Our target is a C1q domain-containing protein from Phytophthora, and the chain shown may be just one domain of it. The site is a patch of beta strands and neighbouring loops.

Target sequence: MAYTFDLDPVSAERIEELESKLRDQQNEVTRMSRVESKLQEELTRLKAELEAAQVVSFIQLEATGANGLSWLCWKGTESDDFKVTGANSVVKVRRPGVYRVVAFVSCLSSNYRHTVDLLKKGISIQSAWCNNARGHYTTTPLGLTTRLLAGDVLSVKCHATTSGTSYLSIERLGN

Starting design, a helical minibinder of 68 residues: SRRRRRRRNRRALEREMLLLQRGFASDDAARELRRMKRRLERGEFGVDPEVTREALRYVDEFLADVLD

Predicted starting complex, target first:
Amino acid sequence: MAYTFDLDPVSAERIEELESKLRDQQNEVTRMSRVESKLQEELTRLKAELEAAQVVSFIQLEATGANGLSWLCWKGTESDDFKVTGANSVVKVRRPGVYRVVAFVSCLSSNYRHTVDLLKKGISIQSAWCNNARGHYTTTPLGLTTRLLAGDVLSVKCHATTSGTSYLSIERLGN
Amino acid sequence: SRRRRRRRNRRALEREMLLLQRGFASDDAARELRRMKRRLERGEFGVDPEVTREALRYVDEFLADVLD
Repeated sequence: MAYTFDLDPVSAERIEELESKLRDQQNEVTRMSRVESKLQEELTRLKAELEAAQVVSFIQLEATGANGLSWLCWKGTESDDFKVTGANSVVKVRRPGVYRVVAFVSCLSSNYRHTVDLLKKGISIQSAWCNNARGHYTTTPLGLTTRLLAGDVLSVKCHATTSGTSYLSIERLGN
Repeated sequence: SRRRRRRRNRRALEREMLLLQRGFASDDAARELRRMKRRLERGEFGVDPEVTREALRYVDEFLADVLD
């Protein structure tokens, strides 16, 4: 063989076969890389969705009185997920989800015509009677688990004379 | 009598304020809050001035929250 840069026909054919196989392997690696990239994007999205679904947040509030409209006025530390507004009479939730709501309303006992009401968007979702013997201190419990949408508001109405400290706890359990 | 009328007027205002809570998250909330503010400023409810001031504070805080 006198030509060092010219290959015989058999060697040239083998080189072309190897180059074709290499190109095919490179194409497959490229295809697999695209699939991996899409899976990584999907995994990141699912991780973010899972973290958002698992957010647990709560607020604890105290009231020593009611306003002239018979709504308890709440005090406590706001958080990113809850806002106390409406002259401290309303608690707005910022996240949709399932919530546990518990209140202990402290008042002087009244005649049987007074109730304590937990309100969602101005609609009573739980009521309790305040009809023990007049003049005795009492604590009326209210509580339930309910779904709230973002921007929903909660309030507590009490027509009986408030006395001492009332408590409101709102806890997000999840989606 | 005058005492009975005041009690009736206060109950009416209370019902209107509860209705505002129903619409707090609605698209119409700002319009309804501004309408209520004007009615309170005009004295339409016939309640004591202290009750009117408290209701106005409530409406102003809701309106500020809704407009954000």

The binder lays its first and third helices across a target surface that includes the nonpolar Leu69, Trp71 and Val90, the exposed backbone of several glycines, and Lys83, Lys92 and Lys157. All structures and outcomes here come from computation, not experiment. Each candidate carries mutations in the binder and is compared with its parent, the best design so far.

How should we classify Met17Lys with Glu54Ala: enhancing, neutral or detrimental? Met17, on the first helix, rests against the target's Leu69 and Trp71, while Glu54, on the third, hydrogen-bonds to the backbone of target Gly68. The prediction is detrimental, with no reliable binding pose. A charge on a nonpolar patch and a lost hydrogen bond could each be costly, and we cannot separate them.

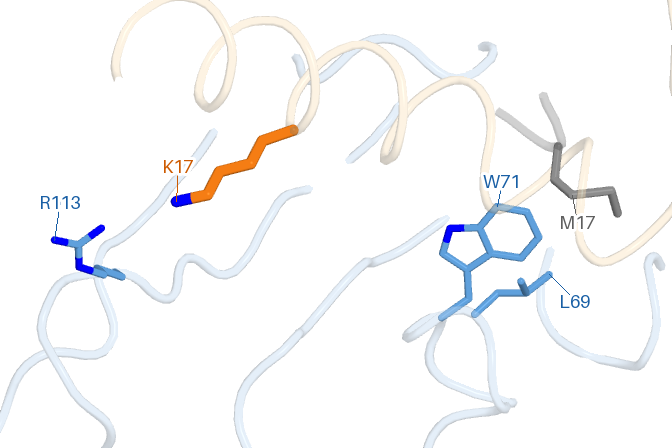
Met17Lys is overlaid on the parent's pose, with the old side chain gray, the new one orange, and target Leu69, Trp71 and Arg113 blue. These views use one predicted model apiece and draw its polar contacts as dashes; the description keeps to bonds found in a majority of the models.

Would ordering Gln21Met with Asp65Ser give us a better binder? Gln21, on the first helix, touches the target's Lys121 and Gly122 and hydrogen-bonds to its Gly122 backbone and Ser155. Asp65, on the third, forms salt bridges with target Lys83 and Lys92. No, a worse binder is predicted, and its placement is uncertain. Methionine probably cannot replace the amide's hydrogen bonds, nor serine the negative charge.

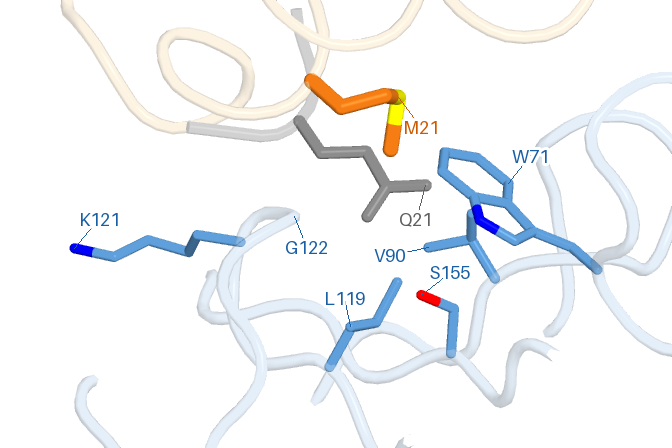
Gln21Met is shown with target Trp71, Lys121, Gly122 and Ser155.

What is the likely effect of Phe24His with Asp65Gln? Phe24, ending the first helix, leans on target Lys92 and Val153, and Asp65 pairs with target Lys83 and Lys92. A loss in binding is predicted, and no clear pose emerges. The cause could be the more polar ring, the missing charge, or both.

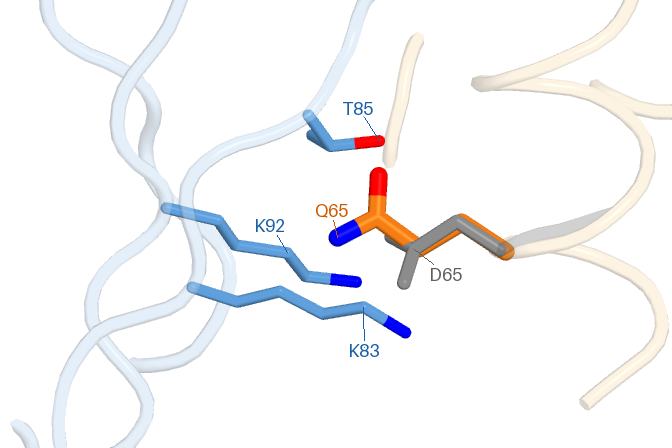
Asp65Gln is shown beside target Lys83, Thr85 and Lys92.

Is Gln21Pro with Glu54Arg enhancing, neutral or detrimental? Gln21 hydrogen-bonds to the target's Gly122 and Ser155, and Glu54 to its Gly68. It is computed to be detrimental, without a convincing pose. Proline tends to disrupt a helix, and arginine reverses a charge facing a lysine-rich site, so either may be responsible.

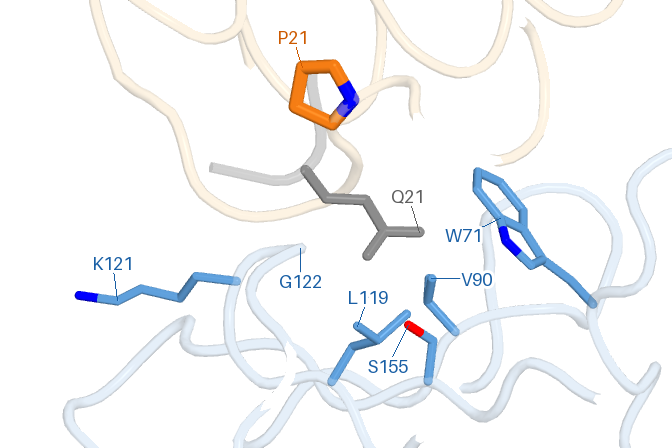
Gln21Pro appears among target Trp71, Lys121, Gly122 and Ser155.

Would Gln21Lys alone give us a better binder? It puts a flexible amine in place of the amide that bonds to target Gly122 and Ser155. No, predicted binding is worse, and the binder cannot be placed with confidence. Lysine can donate hydrogen bonds but cannot accept them, and its charge may be unwelcome beside target Lys121.

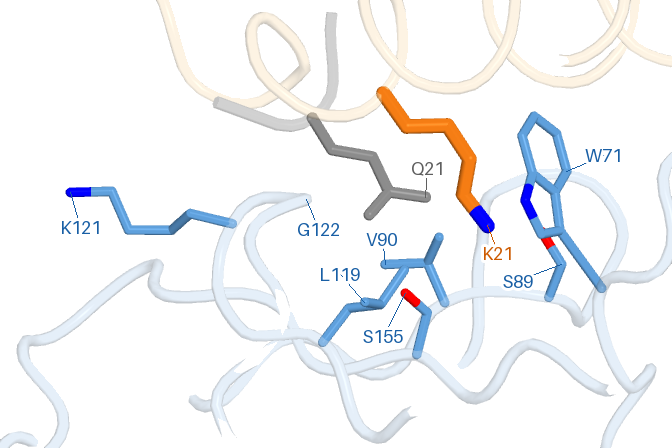
Gln21Lys is drawn with target Trp71, Ser89, Lys121, Gly122 and Ser155.

What should we expect from Met17Val with Arg22Pro? Met17 covers target Leu69 and Trp71. Arg22 lies against target Ile123 and makes a backbone-to-backbone hydrogen bond with target Lys121. The modelling points to a loss in binding and leaves the pose unresolved. Valine may be too short to cover the patch, and proline may distort the backbone that makes that bond.

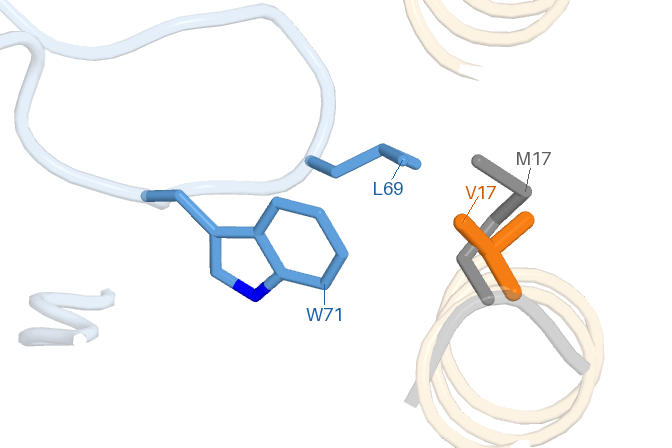
Met17Val is shown against target Leu69 and Trp71.

Does Leu18Arg with Tyr58Arg enhance affinity, leave it alone or harm it? Leu18 and Tyr58 meet target Trp71 from the first and third helices, and Tyr58 also touches target Gly86 and Val90. It harms predicted affinity, and no dependable pose is found. Crowding charged groups around a tryptophan plausibly costs more in lost hydration than it returns in packing.

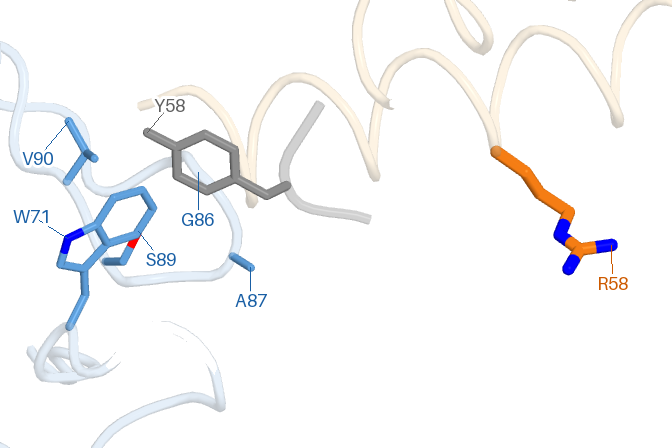
Tyr58Arg is overlaid on the parent's pose near target Trp71, Gly86 and Val90.

Would we get a better binder by ordering Arg10Glu with Arg57Lys? Arg10 hydrogen-bonds to the backbone of target Gly68, and Arg57 rests on target Ala87. No, the prediction is an equivalent binder, so the parent stays. Lys57 keeps its contact, whereas Glu10 finds no lasting partner, which suggests that the bond from position 10 is dispensable here.

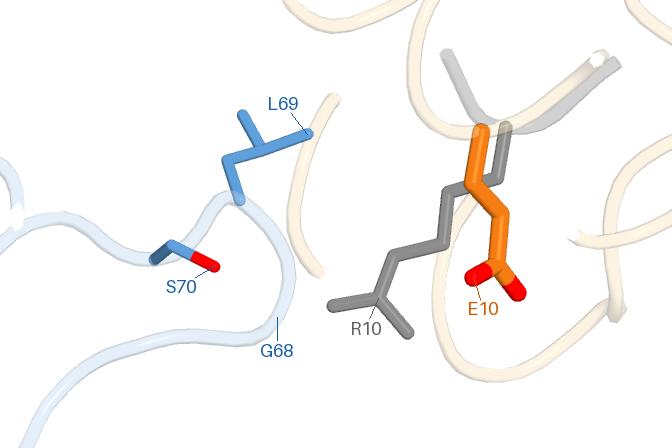
Arg10Glu is shown beside target Gly68, Leu69 and Ser70.

What is Leu18Ile likely to do? It moves the branch point of a side chain that sits on target Trp71. No real change in binding is predicted, and the mutation is not kept. Ile18 touches the target's Trp71, Leu119, Gly122 and Lys157, while binder Arg57 leaves target Ala87. Similar nonpolar bulk apparently serves as well, and touching more neighbours need not bring a gain.

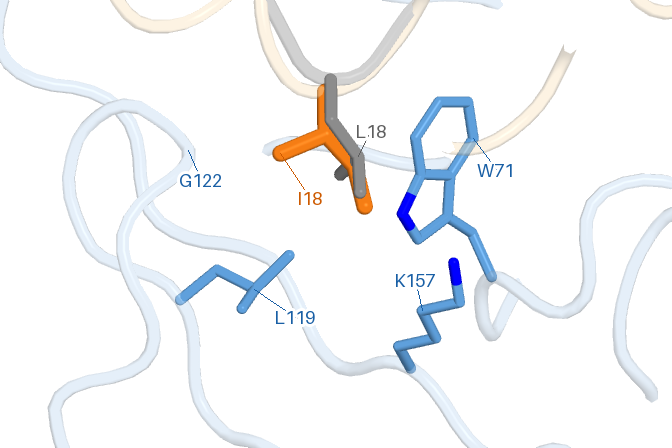
Leu18Ile appears with target Trp71, Leu119, Gly122 and Lys157.

How would you classify Glu14Pro? Glu14, within the first helix, forms a salt bridge with target Lys157. It is detrimental to computed affinity, and the pose becomes uncertain. Proline removes both the charge and a backbone hydrogen-bond donor, so the helix may suffer along with the interface.

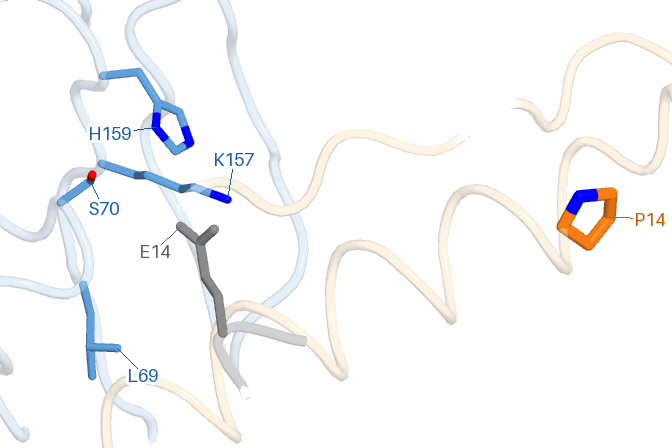
Glu14Pro is overlaid on the parent's pose beside target Leu69, Lys157 and His159.

Would Leu18Ile with Gln21Ile be a better binder to order? Leu18 contacts target Trp71, and Gln21 bonds to target Gly122 and Ser155. No, it is modelled as a worse one, with no settled pose. Since Leu18Ile alone is about neutral, suspicion falls on Gln21Ile, which puts a branched hydrocarbon against polar partners.

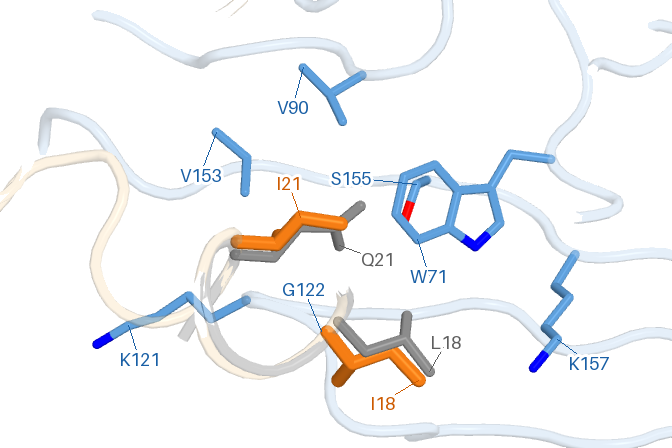
Gln21Ile and Leu18Ile are shown with target Trp71, Gly122, Ser155 and Lys157.

What is the likely effect of Arg10Lys with Glu32Leu? Arg10 bonds to the backbone of target Gly68, while Glu32, on the second helix, has no consistent contact with the target. A gain in binding is predicted, and this candidate becomes the parent. Lys10 keeps the bond, and Leu32 stays out of the interface. Binder Phe62 now reaches target Val153, and binder Phe24 leaves target Lys92. These shifts do not clearly explain the gain, and neither mutation can claim it alone.

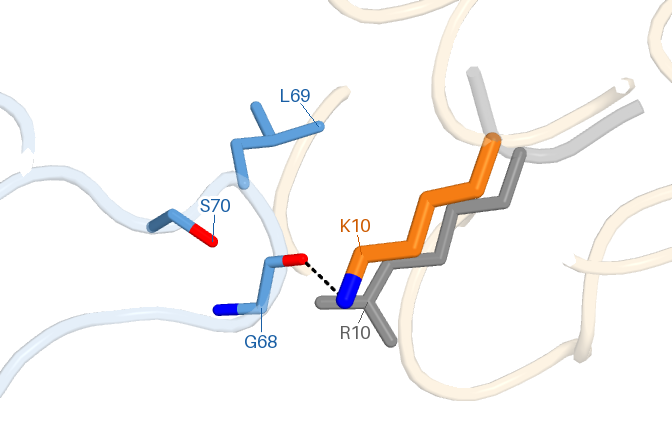
Arg10Lys is drawn beside target Gly68, Leu69 and Ser70.

Is Gln21Met by itself enhancing, neutral or detrimental? In this parent, Gln21 touches target Lys121 and Gly122 and hydrogen-bonds to the latter's backbone. The prediction is strongly detrimental, with no trustworthy pose. Methionine is close to glutamine in size, so filling the space seems insufficient without the polar tip.

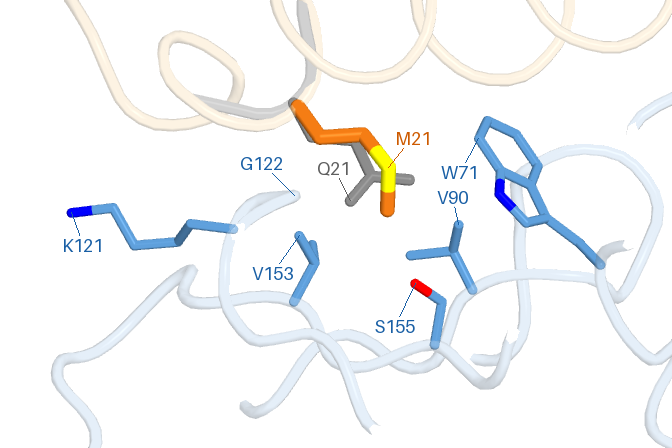
Gln21Met appears among target Trp71, Lys121, Gly122, Val153 and Ser155.

Would ordering Tyr58Met give us a better binder? The tyrosine lies against target Trp71, Gly86 and Val90. Yes, a far better binder is predicted, and we carry it forward. Met58 keeps target Trp71 and Gly86 but gives up Val90. Binder Glu14 gains a hydrogen bond to target His159, and binder Val51 meets target Leu69, while the binder's Met17, Gln21 and Phe62 lose the target's Leu69, Lys121 and Thr85, respectively. A slimmer, flexible, still nonpolar side chain may let the helices settle more comfortably around the tryptophan.

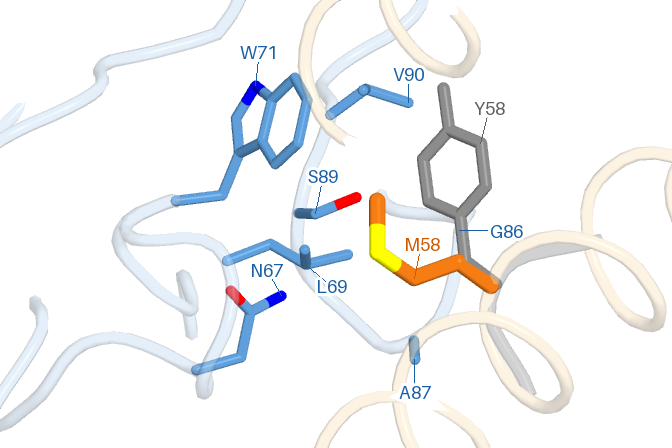
Tyr58Met is shown with target Leu69, Trp71, Gly86 and Val90.

What is Gln21Ser likely to do? It keeps the side chain polar at a position where glutamine now simply rests against target Gly122. A large loss in binding is predicted. Ser21 only grazes the target's Trp71, Lys121, Gly122 and Val153. Binder Met58 picks up target Leu69, but Glu14 loses target His159 and Met17 loses target Trp71. Serine is probably too short, which suggests that this position needs reach as well as polarity.

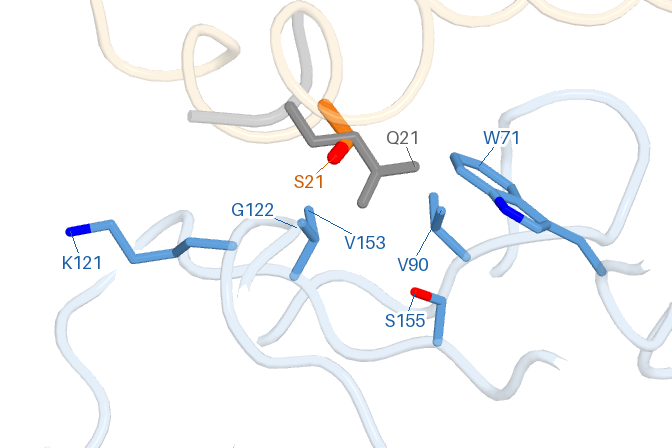
Gln21Ser is drawn with target Trp71, Lys121, Gly122 and Val153.

Does Leu13Phe with Leu18Phe enhance affinity, preserve it or reduce it? Leu13 touches target Leu69, and Leu18 touches target Trp71 and Gly122. Computed affinity falls sharply, and the binder has no well-defined placement. One or both rigid rings may be too bulky for spaces that accommodate leucine.

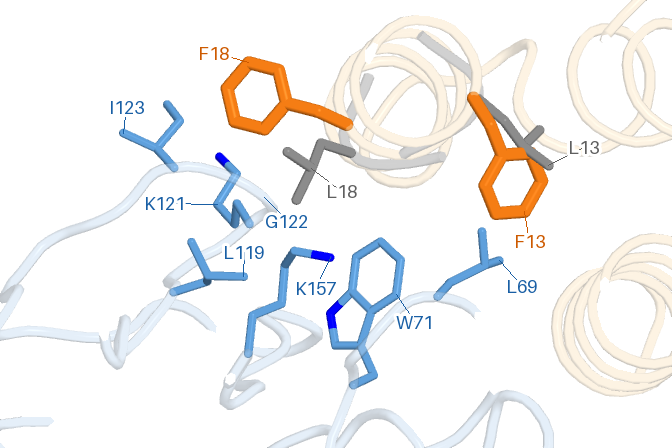
Leu18Phe and Leu13Phe are overlaid on the parent's pose near target Leu69, Trp71 and Gly122.

Would Glu61Asp with Phe62Met give us a better binder? On the third helix, Glu61 lies against target Gly86 and Ala87 and hydrogen-bonds to their backbone, while Phe62 contacts target Gly86 and Val90. Yes, predicted binding improves, and both mutations are kept. Asp61 retains those interactions and adds packing and a backbone hydrogen bond with target Thr85, while Met62 touches only target Gly86. Binder Gln21 regains its bond to target Ser155, though Glu14 loses target His159 and Asp65 loses target Lys83. Less bulk may let the helix approach the target's loop more closely, but the credit belongs to the pair.

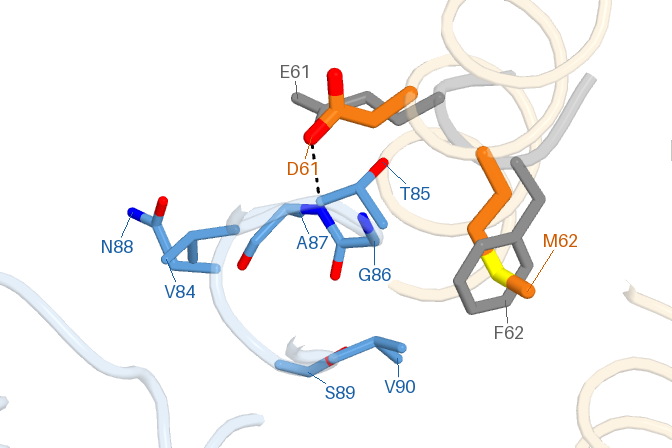
Glu61Asp and Phe62Met are shown beside target Thr85, Gly86, Ala87 and Val90.

That candidate is the best overall, carrying Arg10Lys, Glu32Leu, Tyr58Met, Glu61Asp and Phe62Met. It is predicted to bind far better than the starting design, and its interface is modelled with confidence.

Final sequence: SRRRRRRRNKRALEREMLLLQRGFASDDAARLLRRMKRRLERGEFGVDPEVTREALRMVDDMLADVLD

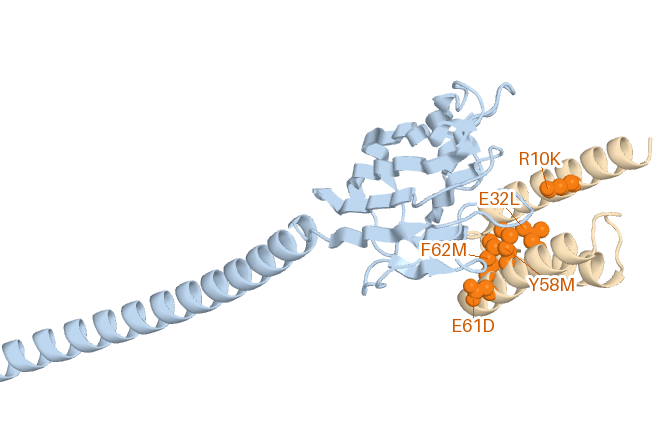
The whole final complex is shown with the target pale blue, the binder pale orange, and side chains that differ from the start as orange spheres.

So what does this target want from a binder? The predictions favor moderately sized nonpolar side chains around its Trp71 and Leu69, supplied by the binder's Leu13, Met17, Leu18, Val51 and Met58. Methionine in place of tyrosine at 58 is the clearest single gain, and isoleucine does about as well as leucine at 18. At binder position 21 they favor glutamine, long, neutral and polar, over every replacement tried.

Around that core, the favored design has Asp61 and Met62 together against target Gly86, Phe24 on target Val153, and the Arg22 backbone bonded to target Lys121. It keeps the acids Glu14 and Asp65 opposite target Lys157 and Lys92, and Glu54 beside target Gly68, although no candidate isolates the value of those charges. Binder position 10 seems more forgiving. The predictions argue against prolines in the first helix and, on the evidence of paired mutations, against positive charges in the nonpolar core or aromatic rings at both 13 and 18.